Designing a minibinder against peptide deformylase 2

The starting design was a 93-residue minibinder with four helices, modelled against peptide deformylase 2 from Pseudomonadota. It sat around the target's N-terminal helix, with its own fourth helix reaching across to neighboring loops. All structures came from modelling, and all effects on binding were predicted from them rather than measured.

Target sequence: MIEPLPRILVSELCKFVMAILNILRYPDERLHKIATEVPSITREIRTLVSNMAETMYAAPGIGLAATQVDVHQRIIVIDVSETRDELLVLINPEIIASSGNAETQEGCLSVPGIFDKVTRAEEVTVRATGIDGKSFEMDASGLLAVCIQHEMDHLMGKVFVEYLSPFKQSRILSKLKKQARRQIA

Starting binder sequence: QEEEEEYSSSEKNKRMEELLEELANDEEAMKQLEEAFKKKLGPEQQKLFREFMKELKKNKALNIKTPEDFIKAFKKYFRKKALLYFFFKKKKQ

Co-folded model of the target and the binder:
């Protein structure tokens, strides 16, 4: 039997939507888990990276760590481009050098509606494995440097609001609890 | 060879336009897609498929000839529109 073309389109669109992963919301304790190294780039890792990228784009965001989708392996995806077609995949990332300090407003897909300033290094050099399994090093500055540091914090169980004052953290928790109760109801 | 490609491309464009119109008017298929979108996407993103279908109807120059072309065009549209909403509400890492 030949499947009708409209059903093929529905099937492909459903596959796209099904690739979207659930993003954990702060203060979910799974956001505080420490990610472990990825030992090899398997088909399952490549699928996860693809789904993480689609999840990031759909949210929308410029970065996503595997911790945020309840996968505790050292994987982050980033795309700071305006064209949204320059995906950067960092597996087992390590900051090997950093310099400068800058205060930049940050937001997080796991902390919806909250934006505040965080101090990060202005420039970083990161070593990582690409999706092809090859090790590489790169220098980053500006928004990319901020995003790399933000996402790498997630792999260590850190969320950006935890840099803020205790007063701000308390207010954020109260606001997020109200949001969660209304969405459940 | 060029003449065959032009006829084939023109015929594929016409057939794809007819099939996209058929999908847009298929309330059961659209409901299925909307339910899938609702499970995974926020309110602004849930509207994007219907907006994309309306844009395709207006802009026949998109030259969508295959289901693969359609999916690529939708993903590009979806990502572009999602980013526009993001800029209005500040960037998220």
């Amino acid at each position: 039997m030949i499947e009708p073309l409209p059903r093929i389109l529905v099937s492909e669109l459903c596959k796209f939507v099904m690739a979207i992963l659930n993003i954990l919301r702060y203060p979910d304790e799974r956001l505080h888990k420490i990610a472990t190294e990825v030992p090899s780039i398997t088909r399952e890792i490549r699928t996860l990276v693809s789904n993480m990228a689609e999840t990031m784009y759909a949210a929308p965001g410029i970065g996503l760590a595997a911790t945020q989708v309840d996968v505790h392996q050292r994987i982050i995806v980033i795309d700071v481009s305006e064209t949204r077609d320059e995906l950067l995949v960092l597996i087992n990332p390590e900051i090997i050098a950093s310099s400068g300090n800058a205060e930049t407003q940050e937001g997080c897909l796991s902390v919806p509606g909250i934006f505040d300033k965080v101090t990060r290094a202005e420039e970083v050099t990161v070593r990582a494995t690409g999706i092809d399994g090859k090790s590489f090093e790169m220098d980053a500055s500006g928004l990319l440097a901020v995003c790399i540091q933000h996402e790498m914090d997630h792999l260590m169980g850190k969320v950006f609001v935890e840099y803020l004052s205790p007063f701000k953290q308390s207010r954020i928790l109260s606001k997020l609890k109200k949001q969660a109760r209304r969405q459940i109801a | 060879q060029e003449e065959e490609e032009e006829y084939s491309s023109s015929e594929k464009n016409k057939r794809m336009e007819e099939l996209l119109e058929e999908l847009a008017n298929d309330e059961e298929a659209m409901k299925q897609l909307e339910e899938a979108f609702k499970k995974k996407l926020g309110p602004e993103q849930q509207k994007l498929f219907r907006e994309f279908m309306k844009e395709l109807k207006k802009n026949k120059a998109l030259n969508i000839k295959t289901p693969e072309d359609f999916i690529k065009a939708f993903k590009k549209y979806f990502r572009k529109k999602a980013l526009l909403y993001f800029f209005f509400k500040k960037k998220k890492q």

The binder's Leu19, Leu23 and Pro67 covered the target helix near Leu5 and Leu9, while its Leu33, Phe49, Phe70, Ile71 and Phe74 surrounded target Leu13. Farther along, binder Arg79 formed a salt bridge with target Glu54. Each mutant was made from, and compared with, the best design so far, called the baseline. Substitutions were always in the binder.

The first mutant combined Glu22Leu, Ala36Lys and Leu83Ile, and came out far behind in the prediction. Leu83 had rested against target Glu82 and Arg84, while the other two positions only grazed the target. The mutant could not be placed reliably, so no new contacts were available to explain the loss.

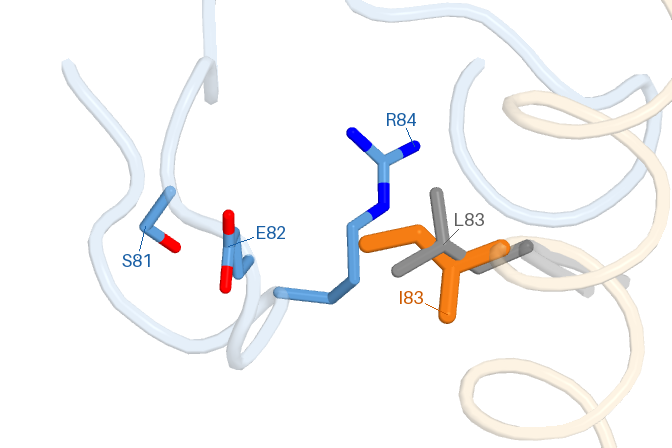
Leu83Ile near target Ser81, Glu82 and Arg84, with the old side chain gray, the new one orange and target residues blue. Dashes in these pictures mark polar contacts in a single prediction; the description keeps to bonds found in a majority of the models.

With Gln32Glu, Leu83Phe and Phe87Lys, predicted affinity was much higher. Glu32 formed a salt bridge with target Arg7, and Lys87 formed one with target Glu82. The larger Phe83 kept leucine's contacts and also reached target Ile62, while binder Gln45 gained a hydrogen bond to the backbone of target Ala58. Complementary charges and fuller packing probably helped, and all three substitutions entered the baseline.

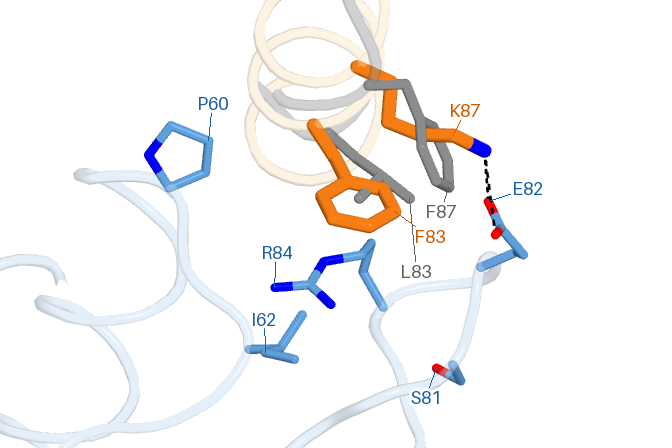
Leu83Phe and Phe87Lys with target Ile62, Glu82 and Arg84.

Gln45Ile, Phe70Met, Arg79His and Phe83Asp were predicted to weaken binding greatly. In a shifted pose, Ile45 could not replace glutamine's hydrogen bonds to target Ala58 and Ala59, Met70 lost target Leu13, and His79 lacked the bridge to target Glu54. Asp83 made no lasting contact, perhaps repelled by target Glu82.

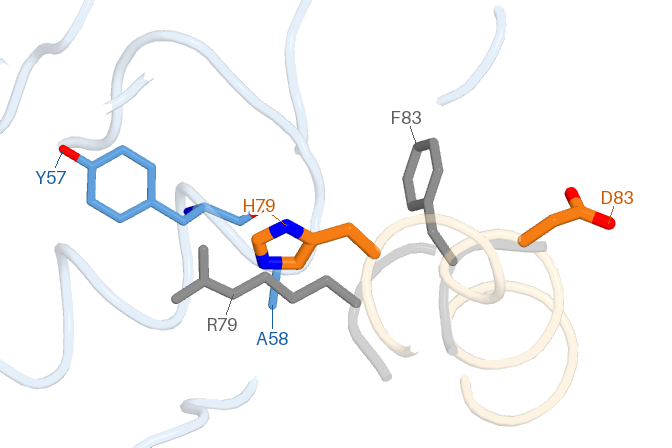
Arg79His and Phe83Asp near target Tyr57 and Ala58, with the old binder laid onto the new pose.

The modelled interaction got weaker with Leu20His, Pro67Gly and Lys87Met. Proline's ring had nestled against target Leu5, Ile8 and Leu9, a surface that glycine, with no side chain, could hardly cover. Uncharged Met87 gave up the bridge to target Glu82, and the binder shifted, also losing its bridge to target Arg7.

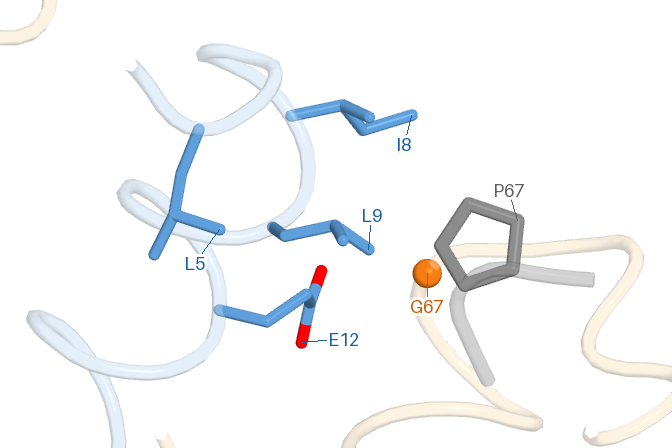
Pro67Gly beside target Leu5, Ile8, Leu9 and Glu12.

A mutant carrying Leu19Gln, Ala29Gly and Arg79Lys was expected to be a weaker binder. Gln19 kept target Leu5 but lost Pro6. Lys79 hydrogen-bonded to the backbone of target Arg84 instead of pairing with target Glu54, so conserving a charge did not conserve its partner.

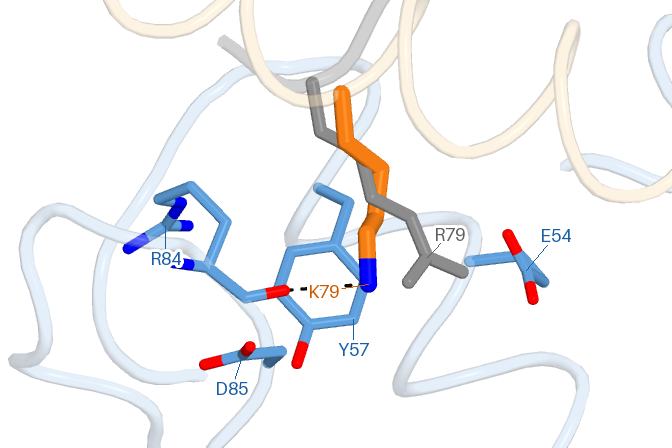
Arg79Lys among target Glu54, Tyr57, Arg84 and Asp85.

Met16Ile, Leu56Val, Ile71Val and Phe83Leu together lowered predicted affinity. Val71 retained isoleucine's contacts, position 56 stayed off the interface, and Ile16 lost only glancing contacts. Leu83 no longer reached target Ile62, a plausible contributor to the decline.

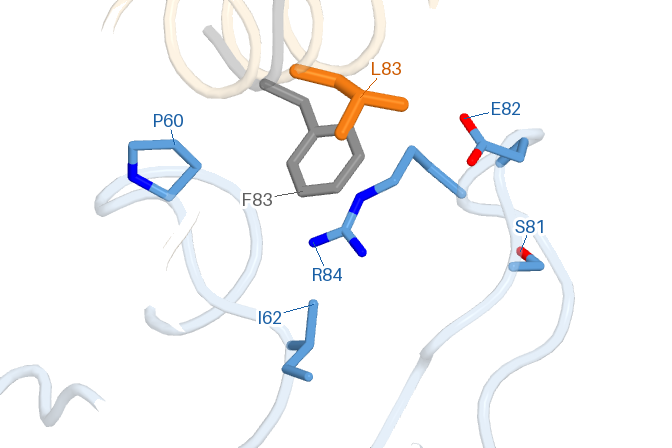
Phe83Leu with target Ile62, Glu82 and Arg84.

Next came Glu22Met, Leu41His, Pro67Glu and Lys87Phe, which fell far behind in the prediction. No dependable pose emerged, leaving only the old contacts as clues. Leu41 and Pro67 had faced hydrophobic target residues that may suit polar replacements poorly, and phenylalanine could not replace lysine's bridge to target Glu82.

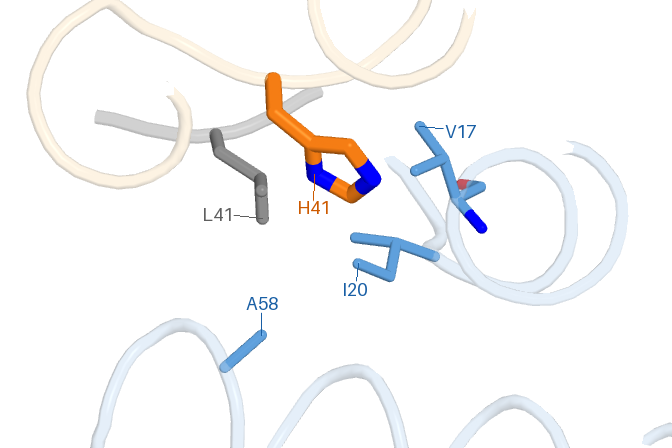
Leu41His near target Val17, Ile20 and Ala58, with the mutant laid onto the baseline's pose.

Met16Gln, Leu19His, Gln45Asn and Phe74Tyr made the modelled interaction much weaker. Asn45, one carbon shorter than glutamine, lost the hydrogen bonds to target Ala58 and Ala59. The pose moved, and both Tyr74 and binder Phe49 came away from target Leu13. The added hydroxyl may have fitted badly in that hydrophobic cluster.

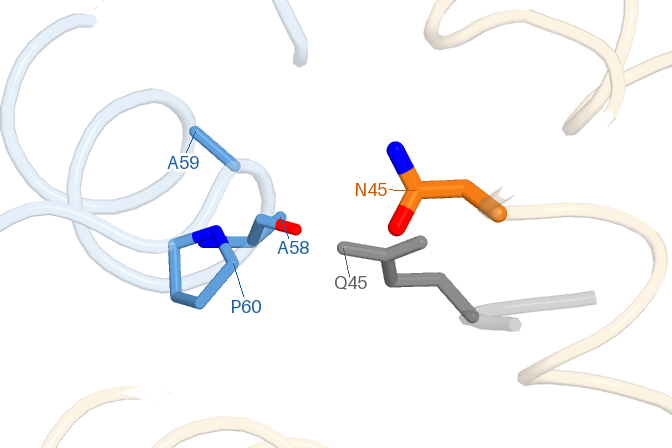
Gln45Asn beside target Ala58, Ala59 and Pro60.

After Leu19Val, Ala36Phe and Phe83Arg, predicted affinity was about the same. The binder shifted, with Phe36 spreading over target Cys14, Val17 and Met18, while Arg83 traded phenylalanine's contacts for target Pro60. The new packing may have offset losses, including the bridge to target Arg7. The baseline remained the second mutant.

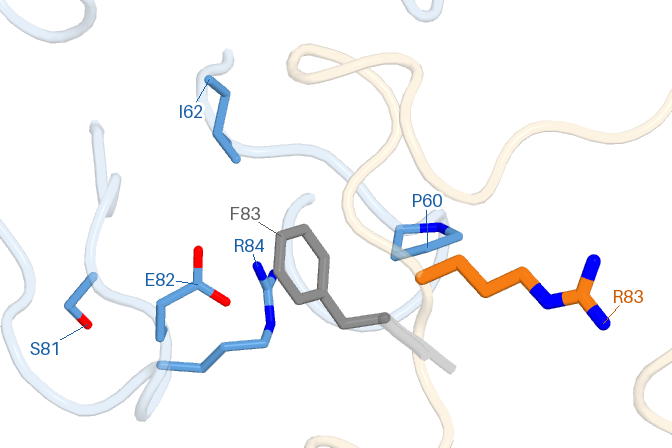
Phe83Arg with target Pro60, Ile62, Glu82 and Arg84.

Lys91Ile alone came out level in the prediction and was not kept. Neither side chain made a lasting contact with the target from this position in the binder's C-terminal tail.

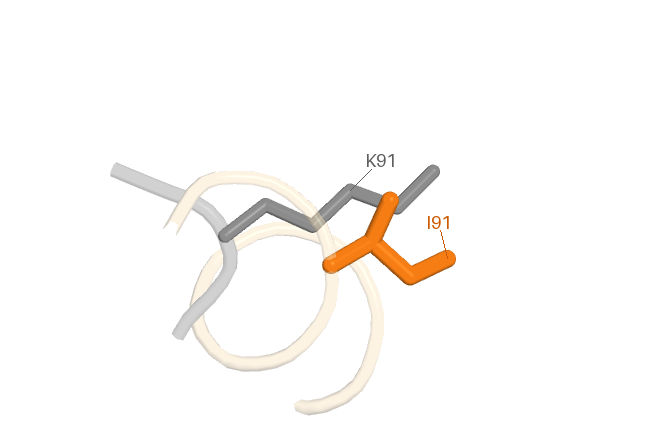
Lys91Ile, with no target residue close enough to be drawn.

Pro67Ile, Lys90Gly, Lys91Ile and Gln93Phe were predicted to strengthen binding, and became part of the baseline. Gln93 had lain against target Phe115, whereas Phe93 settled among target Ile62, Glu106, Leu143, Val146, Cys147 and His150, a largely hydrophobic pocket suited to an aromatic ring. The backbones of binder Lys92 and Phe93 hydrogen-bonded to those of target Ile62 and Gly107, respectively. Ile91 now touched target Ile62, perhaps because flexible Gly90 let the tail turn. Ile67 still covered target Ile8 and Leu9. No single substitution could be credited.

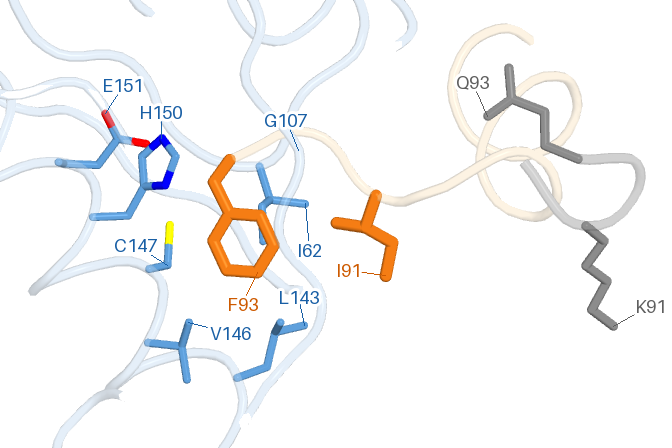
Gln93Phe and Lys91Ile near target Ile62, Gly107, Leu143, Val146, Cys147 and His150, with the old binder laid onto the new pose.

Phe86Asn, on its own, came out ahead in the prediction and was carried forward. Both side chains lay against target Pro60, so the local contacts did not explain the gain. Elsewhere, binder Gln45 recovered a hydrogen bond to target Ala59 that the preceding mutant had lost.

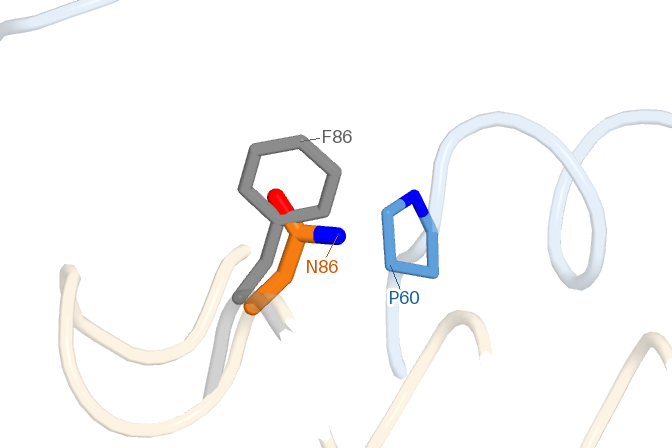
Phe86Asn beside target Pro60.

With Leu19Thr, Leu20Val and Ala29Leu, the modelled interaction got stronger, giving a new baseline. Thr19 kept target Leu5 and Pro6, and Val20 lay off the interface. Where alanine had met target Arg7, Leu29 also covered target Pro6 and Val10. That broader packing may have outweighed the loss of salt bridges from binder Asp26 and Glu28 to target Arg7.

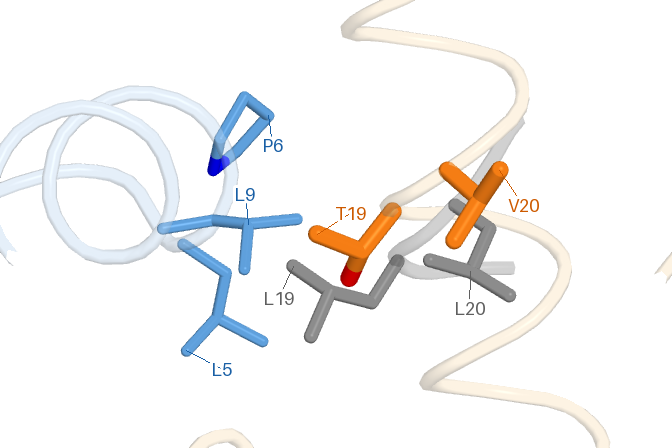
Leu19Thr and Leu20Val near target Leu5, Pro6 and Leu9.

Predicted affinity was lower for Thr19Leu, Ala82Ile, Phe83Leu and Phe93Gln. Gln93 added hydrogen bonds but lost target Leu143 and Val146, suggesting that the pocket favored hydrophobic filling. Leu83 again fell short of target Ile62, and binder Lys87 lost its salt bridge. Extra packing by Leu19 and Ile82 apparently did not compensate.

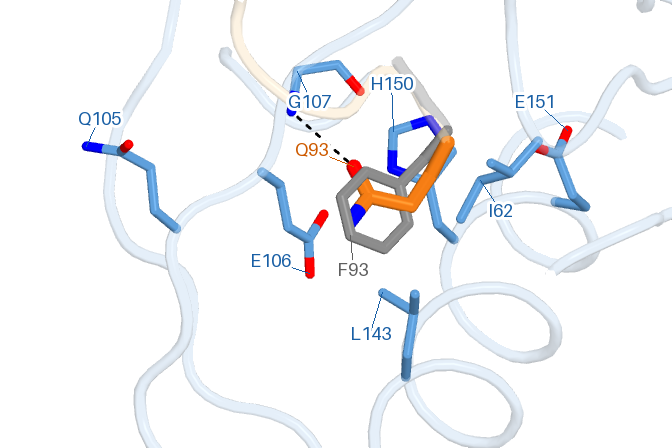
Phe93Gln among target Ile62, Glu106, Gly107, Leu143 and His150.

The mutant with Leu41Ile, Arg79Ala and Ala82Met was expected to bind more weakly. Met82 stayed on target Pro60, and Ile41 remained peripheral. Ala79 still touched target Tyr57 and Arg84 but could not pair with target Glu54, which again suggested that this bridge mattered.

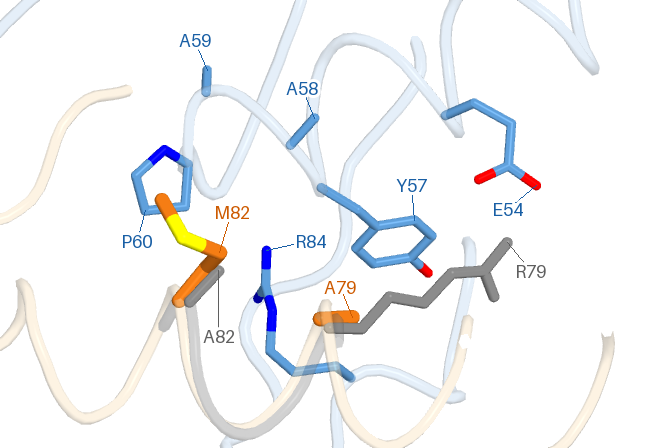
Arg79Ala and Ala82Met with target Glu54, Tyr57, Pro60 and Arg84.

Thr19Ser, Ala36Gly, Leu41Phe and Lys89Glu came out behind in the prediction. Ser19 kept threonine's partners and Phe41 gained packing against target Phe16 and Ile20, but binder Gln45 lost target Ala59 and binder Phe83 lost target Ile62. The contacts gave no clear cause, although glycine may also have loosened the second helix.

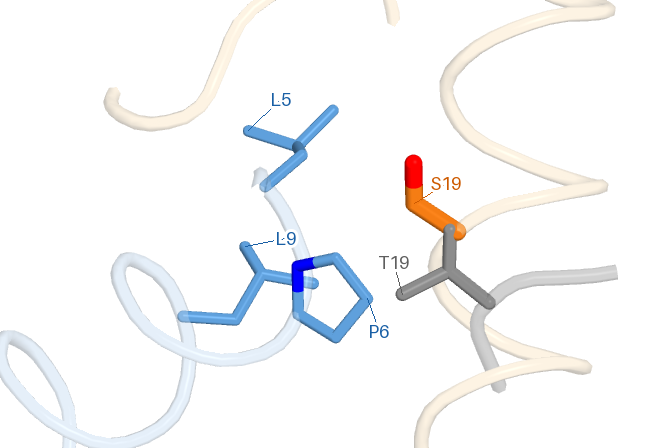
Thr19Ser beside target Leu5, Pro6 and Leu9.

The best design overall was therefore the thirteenth mutant, which had a confidently modelled interface and was expected to be a much stronger binder than the start. It carried Leu19Thr, Leu20Val, Ala29Leu, Gln32Glu, Pro67Ile, Leu83Phe, Phe86Asn, Phe87Lys, Lys90Gly, Lys91Ile and Gln93Phe.

Final binder sequence: QEEEEEYSSSEKNKRMEETVEELANDEELMKELEEAFKKKLGPEQQKLFREFMKELKKNKALNIKTIEDFIKAFKKYFRKKAFLYNKFKGIKF

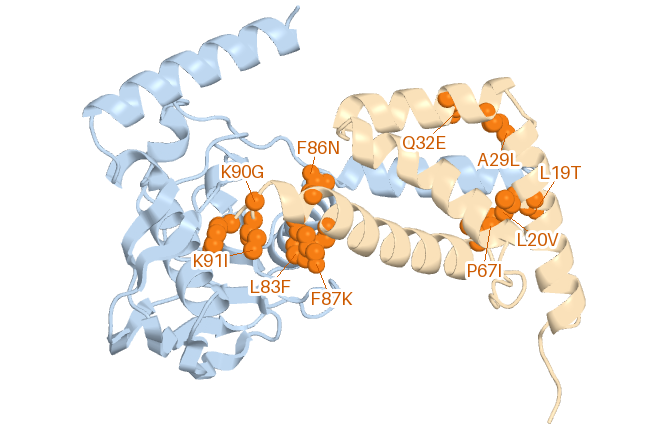
The whole final complex, with the target pale blue, the binder pale orange and side chains that differ from the start as orange spheres.

The predictions favored a hydrophobic cradle for the target's N-terminal helix, built from binder positions 23, 29, 33, 37, 49, 67, 70, 71, 74 and 78. Around it they favored specific polar partners: binder Glu32 for target Arg7, binder Arg79 for target Glu54, binder Lys87 for target Glu82, and binder Gln45 for the target backbone at Ala58 and Ala59. Toward the binder's C-terminus they preferred phenylalanine at 83, asparagine over phenylalanine at 86, and a tail that hydrogen-bonded to the target's backbone while placing Phe93 in the pocket by target Leu143 and Val146.

They disfavored mutants that replaced binder Gln45, Arg79 or Lys87, put glycine or glutamate at 67, shrank Phe83, or made position 74 or 93 more polar. Because most substitutions came in groups, these preferences were inferences, and only the predicted gain from Phe86Asn was shown in isolation.